User: The target is a cytoplasmic protein from Bacillales.

Target sequence: MHIKFSCTGGLANLHLTFQTDTTDLPEEQAKELINLIQQSNLFHLKPSEVKGAAIQGADAFSYELGITDDEKNVSFSVNDLTAPKDMLPVLDYLRNLAIKEKMEK

Starting minibinder: SKTIPKKDLQKLMDELDGYLDELEKFKKRLEKAPSEKVKKEMLKVWNKGREVLKKIVKYQPQVPLQDMFRILFGFADLRWAPG

Computed backbone of the complex, before any changes:
């Protein structure tokens, strides 16, 4: 399962990105992430629920999430205020992985 | 870019961490018992913390990256807290 993630904006105008294939992750991390993605039901979300509203704020973070799994491919553009509740654990997990990767460099 | 003495930056960081601690206590109170009065009190502290964060951001190159992530996401994640 291939994953592309970005978190941008906020007061510091951050640009934090993360791209992985779950086969390249440690087994426990891959299992946790796949479970979160399954529990979020992302492949069945309606476009109106995941399209970013024009809610703009200097201190809001914007998120881009792309997931490809065999024949399935979904892409979402949300922010702190528009993200579906069930998507938040996935965004939080990926954001933490992105932070860890950034700090190792 | 702007610079600030290290001790003055640390004072701002300590002040923001104090507000983050207060906000976490409000979050726990709201999880136990929803209250519009408590939400309004929390919002006042949140706005104070936001003003300190704005000051810190002016000195972004001087702030260690780990600390910048901690304060930015710690603050943002409180806005995701129980609605």

Expert: All structures and binding outcomes here are computed predictions, not measurements.

User: Binder loop residue G83 has no steady target contact. Is it correct that G83->N outperforms the starting design?

Expert: No, predicted binding is on par, so the starting design stays. N83 makes no lasting contact either, which probably explains the tie.

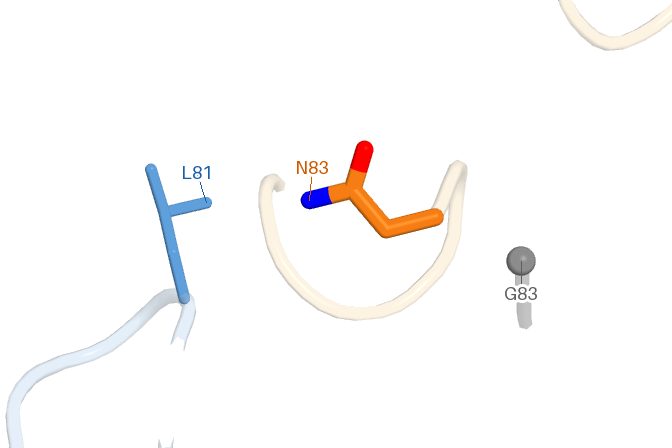
G83->N near target L81, with the old residue in gray, the new one in orange and the target in blue. In every panel, a dashed line is a polar contact in that particular model; the text counts only contacts that most of the models share.

User: In binder helix 3, M68 grazes target A12, while R79 hydrogen-bonds to the backbone of target D59 and forms a salt bridge with target D80. Does M68->V + R79->L increase binding, decrease it or leave it unchanged?

Expert: Predicted binding decreases sharply. The variant has no reliable bound pose. Losing arginine's polar contacts at an acidic patch is a plausible cause, but the two substitutions cannot be separated here.

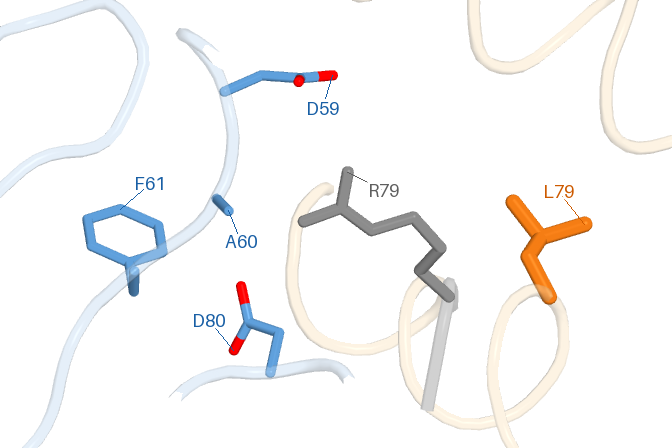
R79->L, overlaid on the earlier pose, near target D59, A60, F61 and D80.

User: Binder L72, in helix 3, rests against target A12 and L14, while G83 has no steady partner. Is L72->S + G83->N likely to harm binding?

Expert: No, it is predicted to help, and becomes the best design so far. S72 only brushes target A12, L14 and F61, N83 stays unengaged, and binder M68 now settles against A12. Since G83->N alone is neutral, the serine probably drives the gain, perhaps by leaving its neighbors room to fit.

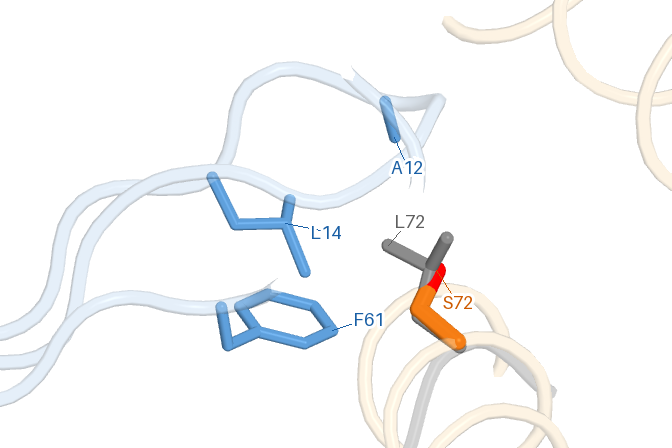
L72->S beside target A12, L14 and F61.

User: Binder Q60, in helix 2, lies against target A12 and hydrogen-bonds to its backbone. Is Q60->M an improvement on the best design so far?

Expert: No, it is predicted to be roughly equal and is not kept. M60 still meets A12 without the hydrogen bond, while binder M68 loses its packing there. That bond appears dispensable.

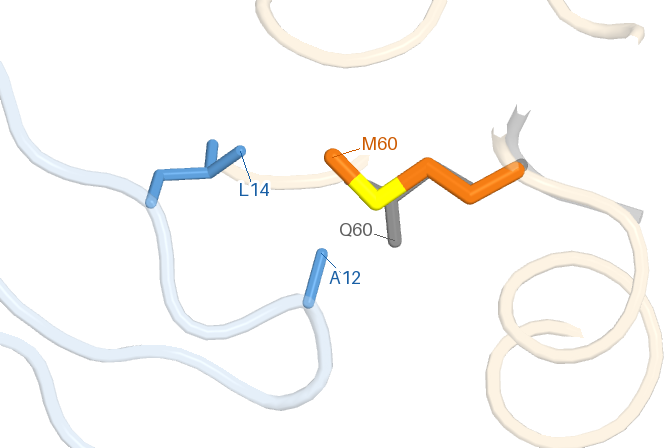
Q60->M beside target A12 and L14.

User: In binder helix 3, F69 contacts target L14, L16, I99, K102 and M103, and F73 contacts target C7, L14, L16, F61, R95 and I99. What is the net effect of F69->I + F73->K?

Expert: A large predicted loss in binding. No dependable pose emerges. Removing both rings and bringing a charge to a mostly hydrophobic surface probably disrupts the core of the interface, though each substitution's share is unknown.

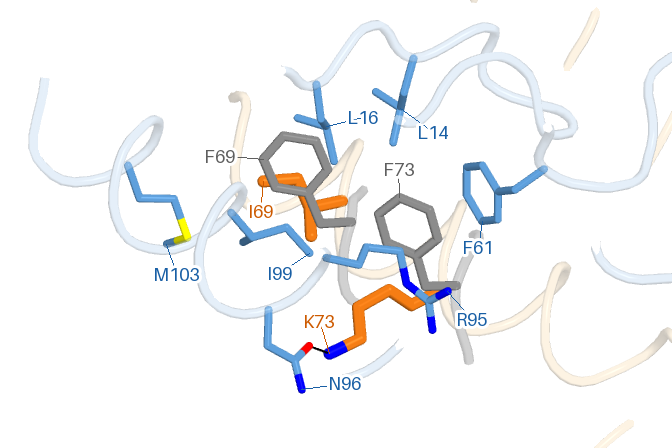
F69->I + F73->K among target L14, L16, F61, R95, I99 and M103.

User: Binder R79 now lies against target D59 and hydrogen-bonds to its backbone. Is it correct that R79->E beats the best design so far?

Expert: No, it is predicted to perform far worse. E79 holds no steady target contact. Its negative charge is probably repelled by target D59 and D80, which suit a positive arginine.

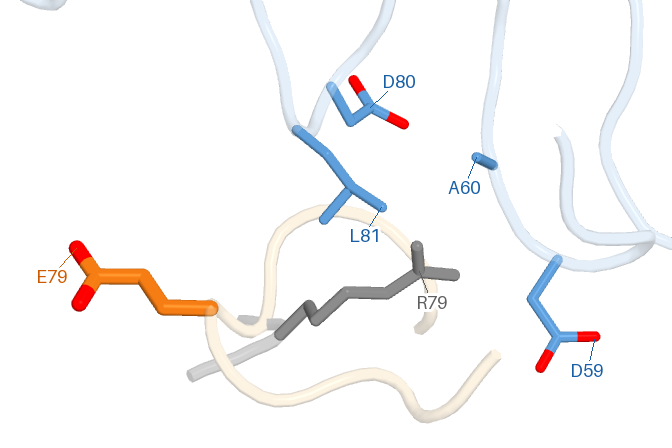
R79->E near target D59, A60, D80 and L81.

User: Binder F69 spans target L14, L16, I99, K102 and M103, and binder A76, also in helix 3, touches target F61. How would you classify the effect of F69->W + A76->W?

Expert: As a large decrease in predicted binding. W69 keeps all those partners except M103. W76 reaches target D59, A60, F61 and D80, hydrogen-bonding to D80. The added contacts do not explain the loss; the extra bulk may fit poorly at either site or both.

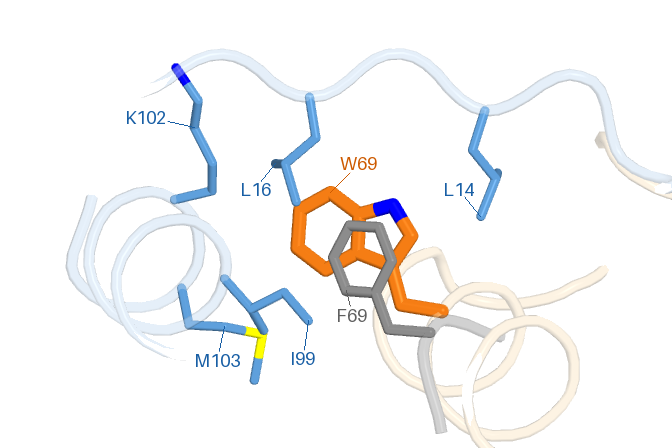
F69->W among target L14, L16, I99, K102 and M103.

User: Binder P82, at the end of helix 3, has no lasting target contact. Is P82->L likely to be harmful?

Expert: No, the prediction is beneficial, and this becomes the best design so far. L82 has no steady partner either, but binder S72 now packs against target F61, binder W80 meets target D92, and binder N83 hydrogen-bonds to the backbone of target D80. Replacing the rigid proline may let the helix end settle more favorably.

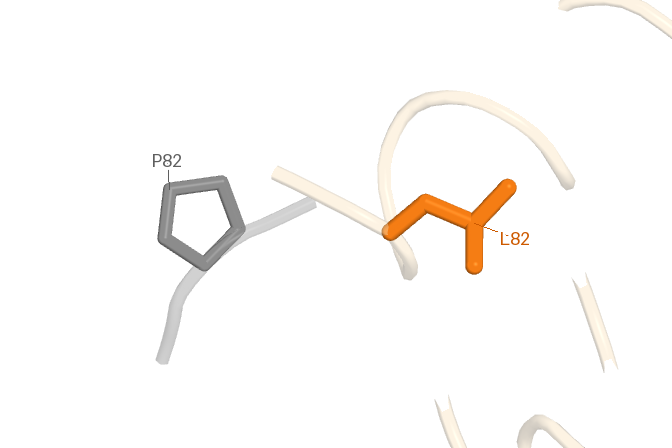
P82->L, with the old binder overlaid on the new pose and no target residue close enough to draw.

User: In binder helix 3, D77 forms a salt bridge with target R95 but sits near the like-charged target D92. Binder W80 contacts target D80, L88 and D92, hydrogen-bonding to D80. Is D77->A + W80->R an improvement?

Expert: No, predicted binding is about equal, so neither is kept. A77 loses contact, and binder N83 loses its hydrogen bond. R80 forms salt bridges with target D80 and D92, hydrogen-bonds to target Y63 and still touches L88, but lies near the positive R95. Gains and losses may cancel.

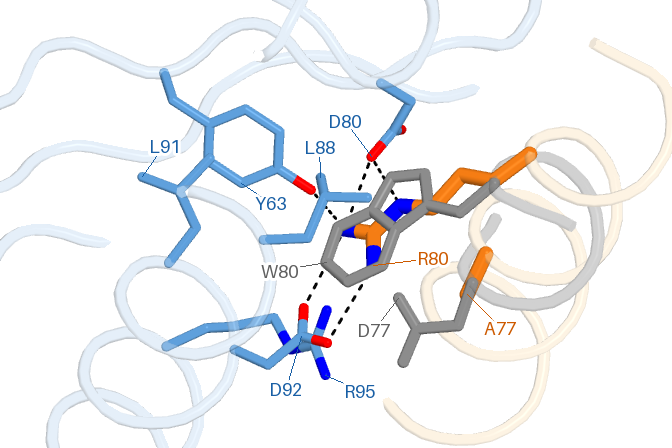
D77->A + W80->R near target Y63, D80, L88, D92 and R95.

User: Binder Q60 still touches target A12 and bonds to its backbone. What is the net effect of Q60->W?

Expert: A net loss in predicted binding. W60 gives up A12 and only skims target L14. Since methionine keeps the A12 contact and is tolerated, that packing seems to matter, and the large ring may be unable to supply it.

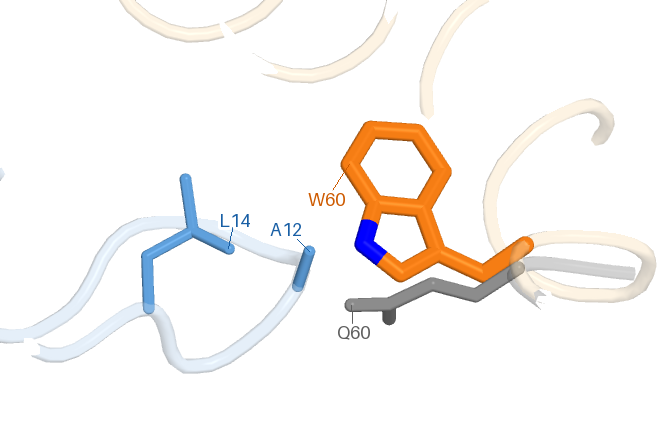
Q60->W beside target A12 and L14.

User: Binder V57, in helix 2, sits against target loop residues L11 and A12. Is it correct that V57->R outperforms the best design so far?

Expert: No, it is predicted to fall far behind. R57 touches L11 and hydrogen-bonds to its backbone, but loses A12. A long, charged side chain probably suits this nonpolar loop less well than compact valine.

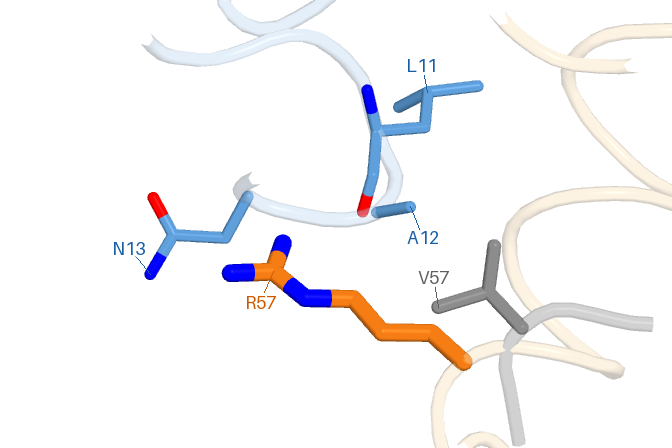
V57->R beside target L11, A12 and N13.

User: Binder F75, in helix 3, makes no steady target contact. With F75->H, is binding increased, decreased or unchanged?

Expert: Predicted binding is increased, making this the best design so far. H75 has no steady partner either, and binder W80 loses its contact with target D92. The contacts do not explain the gain.

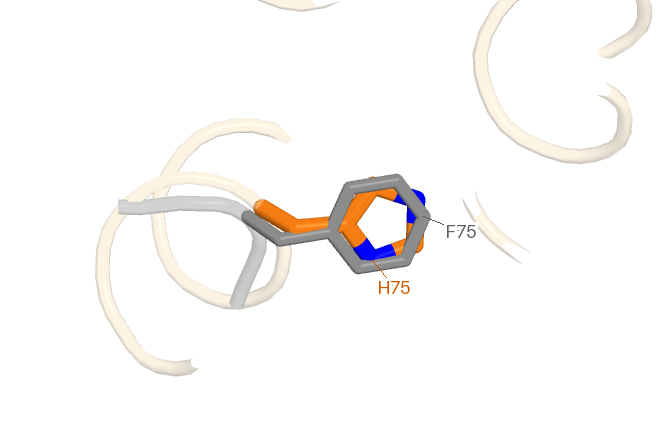
F75->H, with no target residue close enough to draw.

User: Binder V57 still rests on target L11 and A12. Is V57->Y likely to hurt binding?

Expert: Yes, it is predicted to be harmful. Y57 keeps both partners, but binder L53, M68 and F73 lose their packing against target L11, A12 and L14, respectively. Together with the arginine variant, this suggests there is little room for a large side chain.

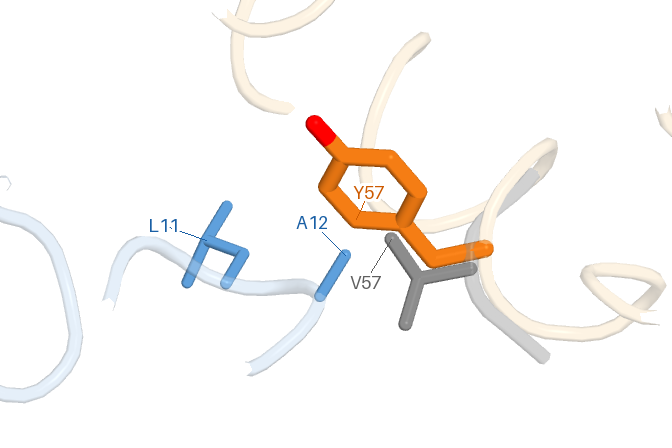
V57->Y beside target L11 and A12.

User: Binder A76 touches target F61. Would A76->Y improve on the best design so far?

Expert: No, it is a predicted step backward. Y76 contacts target A60, F61 and D80, and binder Q66 gains target M103. However, binder S72 loses F61, binder R79 loses its contact with target L81, and binder W80 loses its hydrogen bond to D80. The ring probably crowds its neighbors, consistent with the variant containing W76.

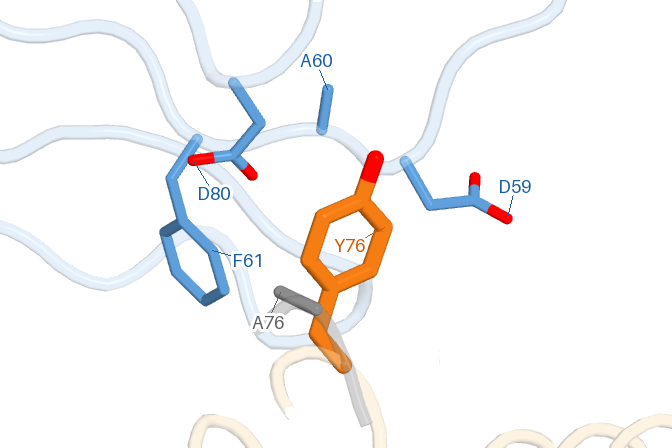
A76->Y near target D59, A60, F61 and D80.

User: Binder R50, in helix 2, lies against target D59 and forms a salt bridge with it. What net effect does R50->N have?

Expert: Essentially none on predicted binding, so R50 stays. N50 hydrogen-bonds to D59, suggesting that a neutral polar partner is enough here.

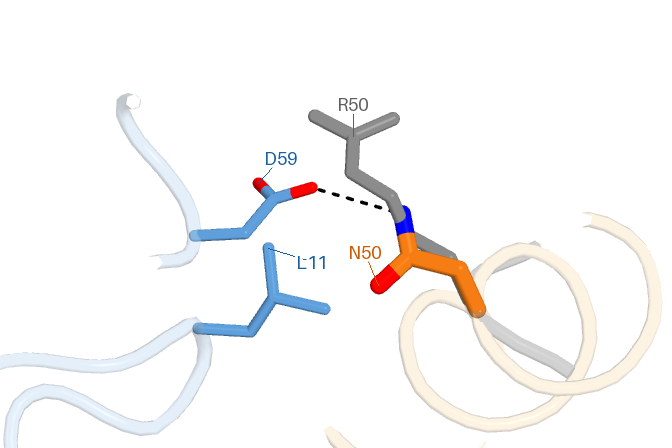
R50->N near target L11 and D59.

User: Binder D77 still pairs with target R95, close to the negative target D92. Is it correct that D77->Q does better?

Expert: No, predicted performance is on par, and D77 stays. Q77 hydrogen-bonds to both D92 and R95, while binder Q66, M68 and W80 gain contacts with target M103, L14 and D92, respectively. Relief from repulsion may offset the lost salt bridge.

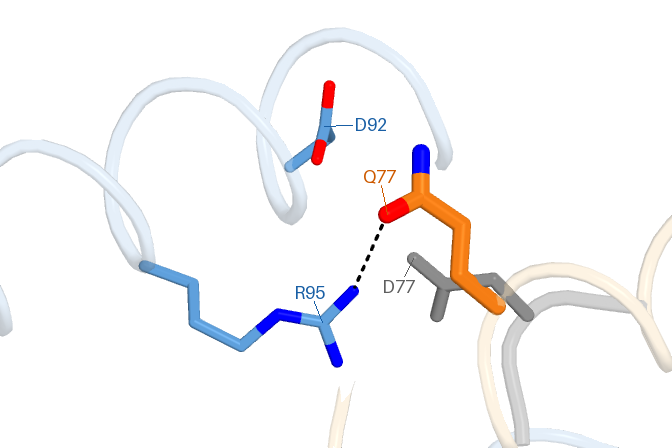
D77->Q beside target D92 and R95.

User: Binder F73 nestles among target C7, L14, L16, F61, R95 and I99. How would you classify F73->L?

Expert: Predicted binding is greatly decreased. L73 retains only F61 and R95. Elsewhere, binder R79 and W80 lose target L81 and L88, respectively, binder N83 loses its hydrogen bond, and binder D77 nears the like-charged target D80. Binder R50 and W80 do pick up target L11 and A60. Leucine, though hydrophobic, is probably too small to fill the ring's place.

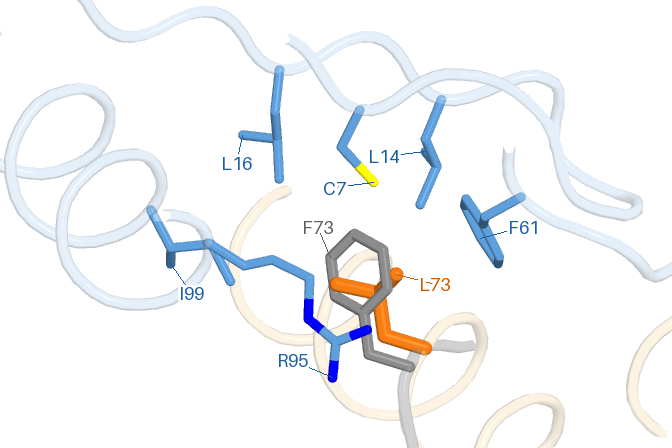
F73->L among target C7, L14, L16, F61, R95 and I99.

User: Which design is best overall?

Expert: The one carrying L72->S + F75->H + P82->L + G83->N, which is predicted to bind far better than the starting design.

Final sequence: SKTIPKKDLQKLMDELDGYLDELEKFKKRLEKAPSEKVKKEMLKVWNKGREVLKKIVKYQPQVPLQDMFRISFGHADLRWALN

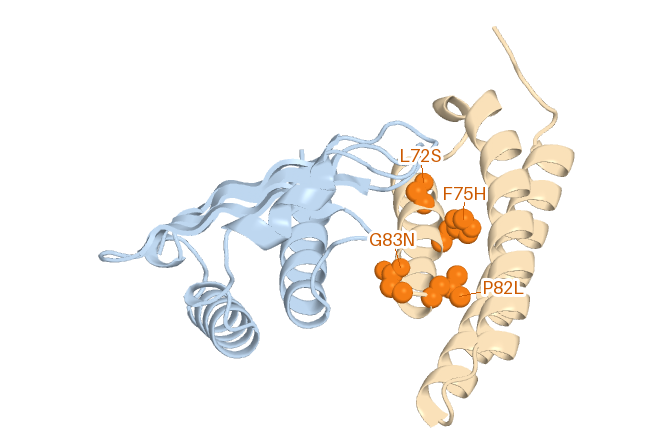
The final complex, with the target in pale blue, the binder in pale orange and the substituted side chains as orange spheres.

User: What does this target want from a binder?

Expert: The predictions favor a hydrophobic core on binder helix 3, with F69 and F73 covering the target surface around L14, L16 and I99. The case for phenylalanine is clearest at 73, since 69 changes only in paired substitutions. Beside that core, they favor small binder residues, S72 and A76, against target F61. On helix 2, they favor compact V57 against target L11 and A12, and glutamine or methionine at 60.

Near the acidic target D59 and D80, the predictions favor arginine at binder position 79, while positions 50 and 77 accept neutral polar residues. Binder W80 meets target D80 and L88, and arginine is tolerated there alongside A77. Binder H75 and L82 are favored without steady target contact.

The changes to avoid, by these predictions, are a negative charge at binder position 79, loss of the ring at 73, large side chains at 57 or 76, and tryptophan at 60.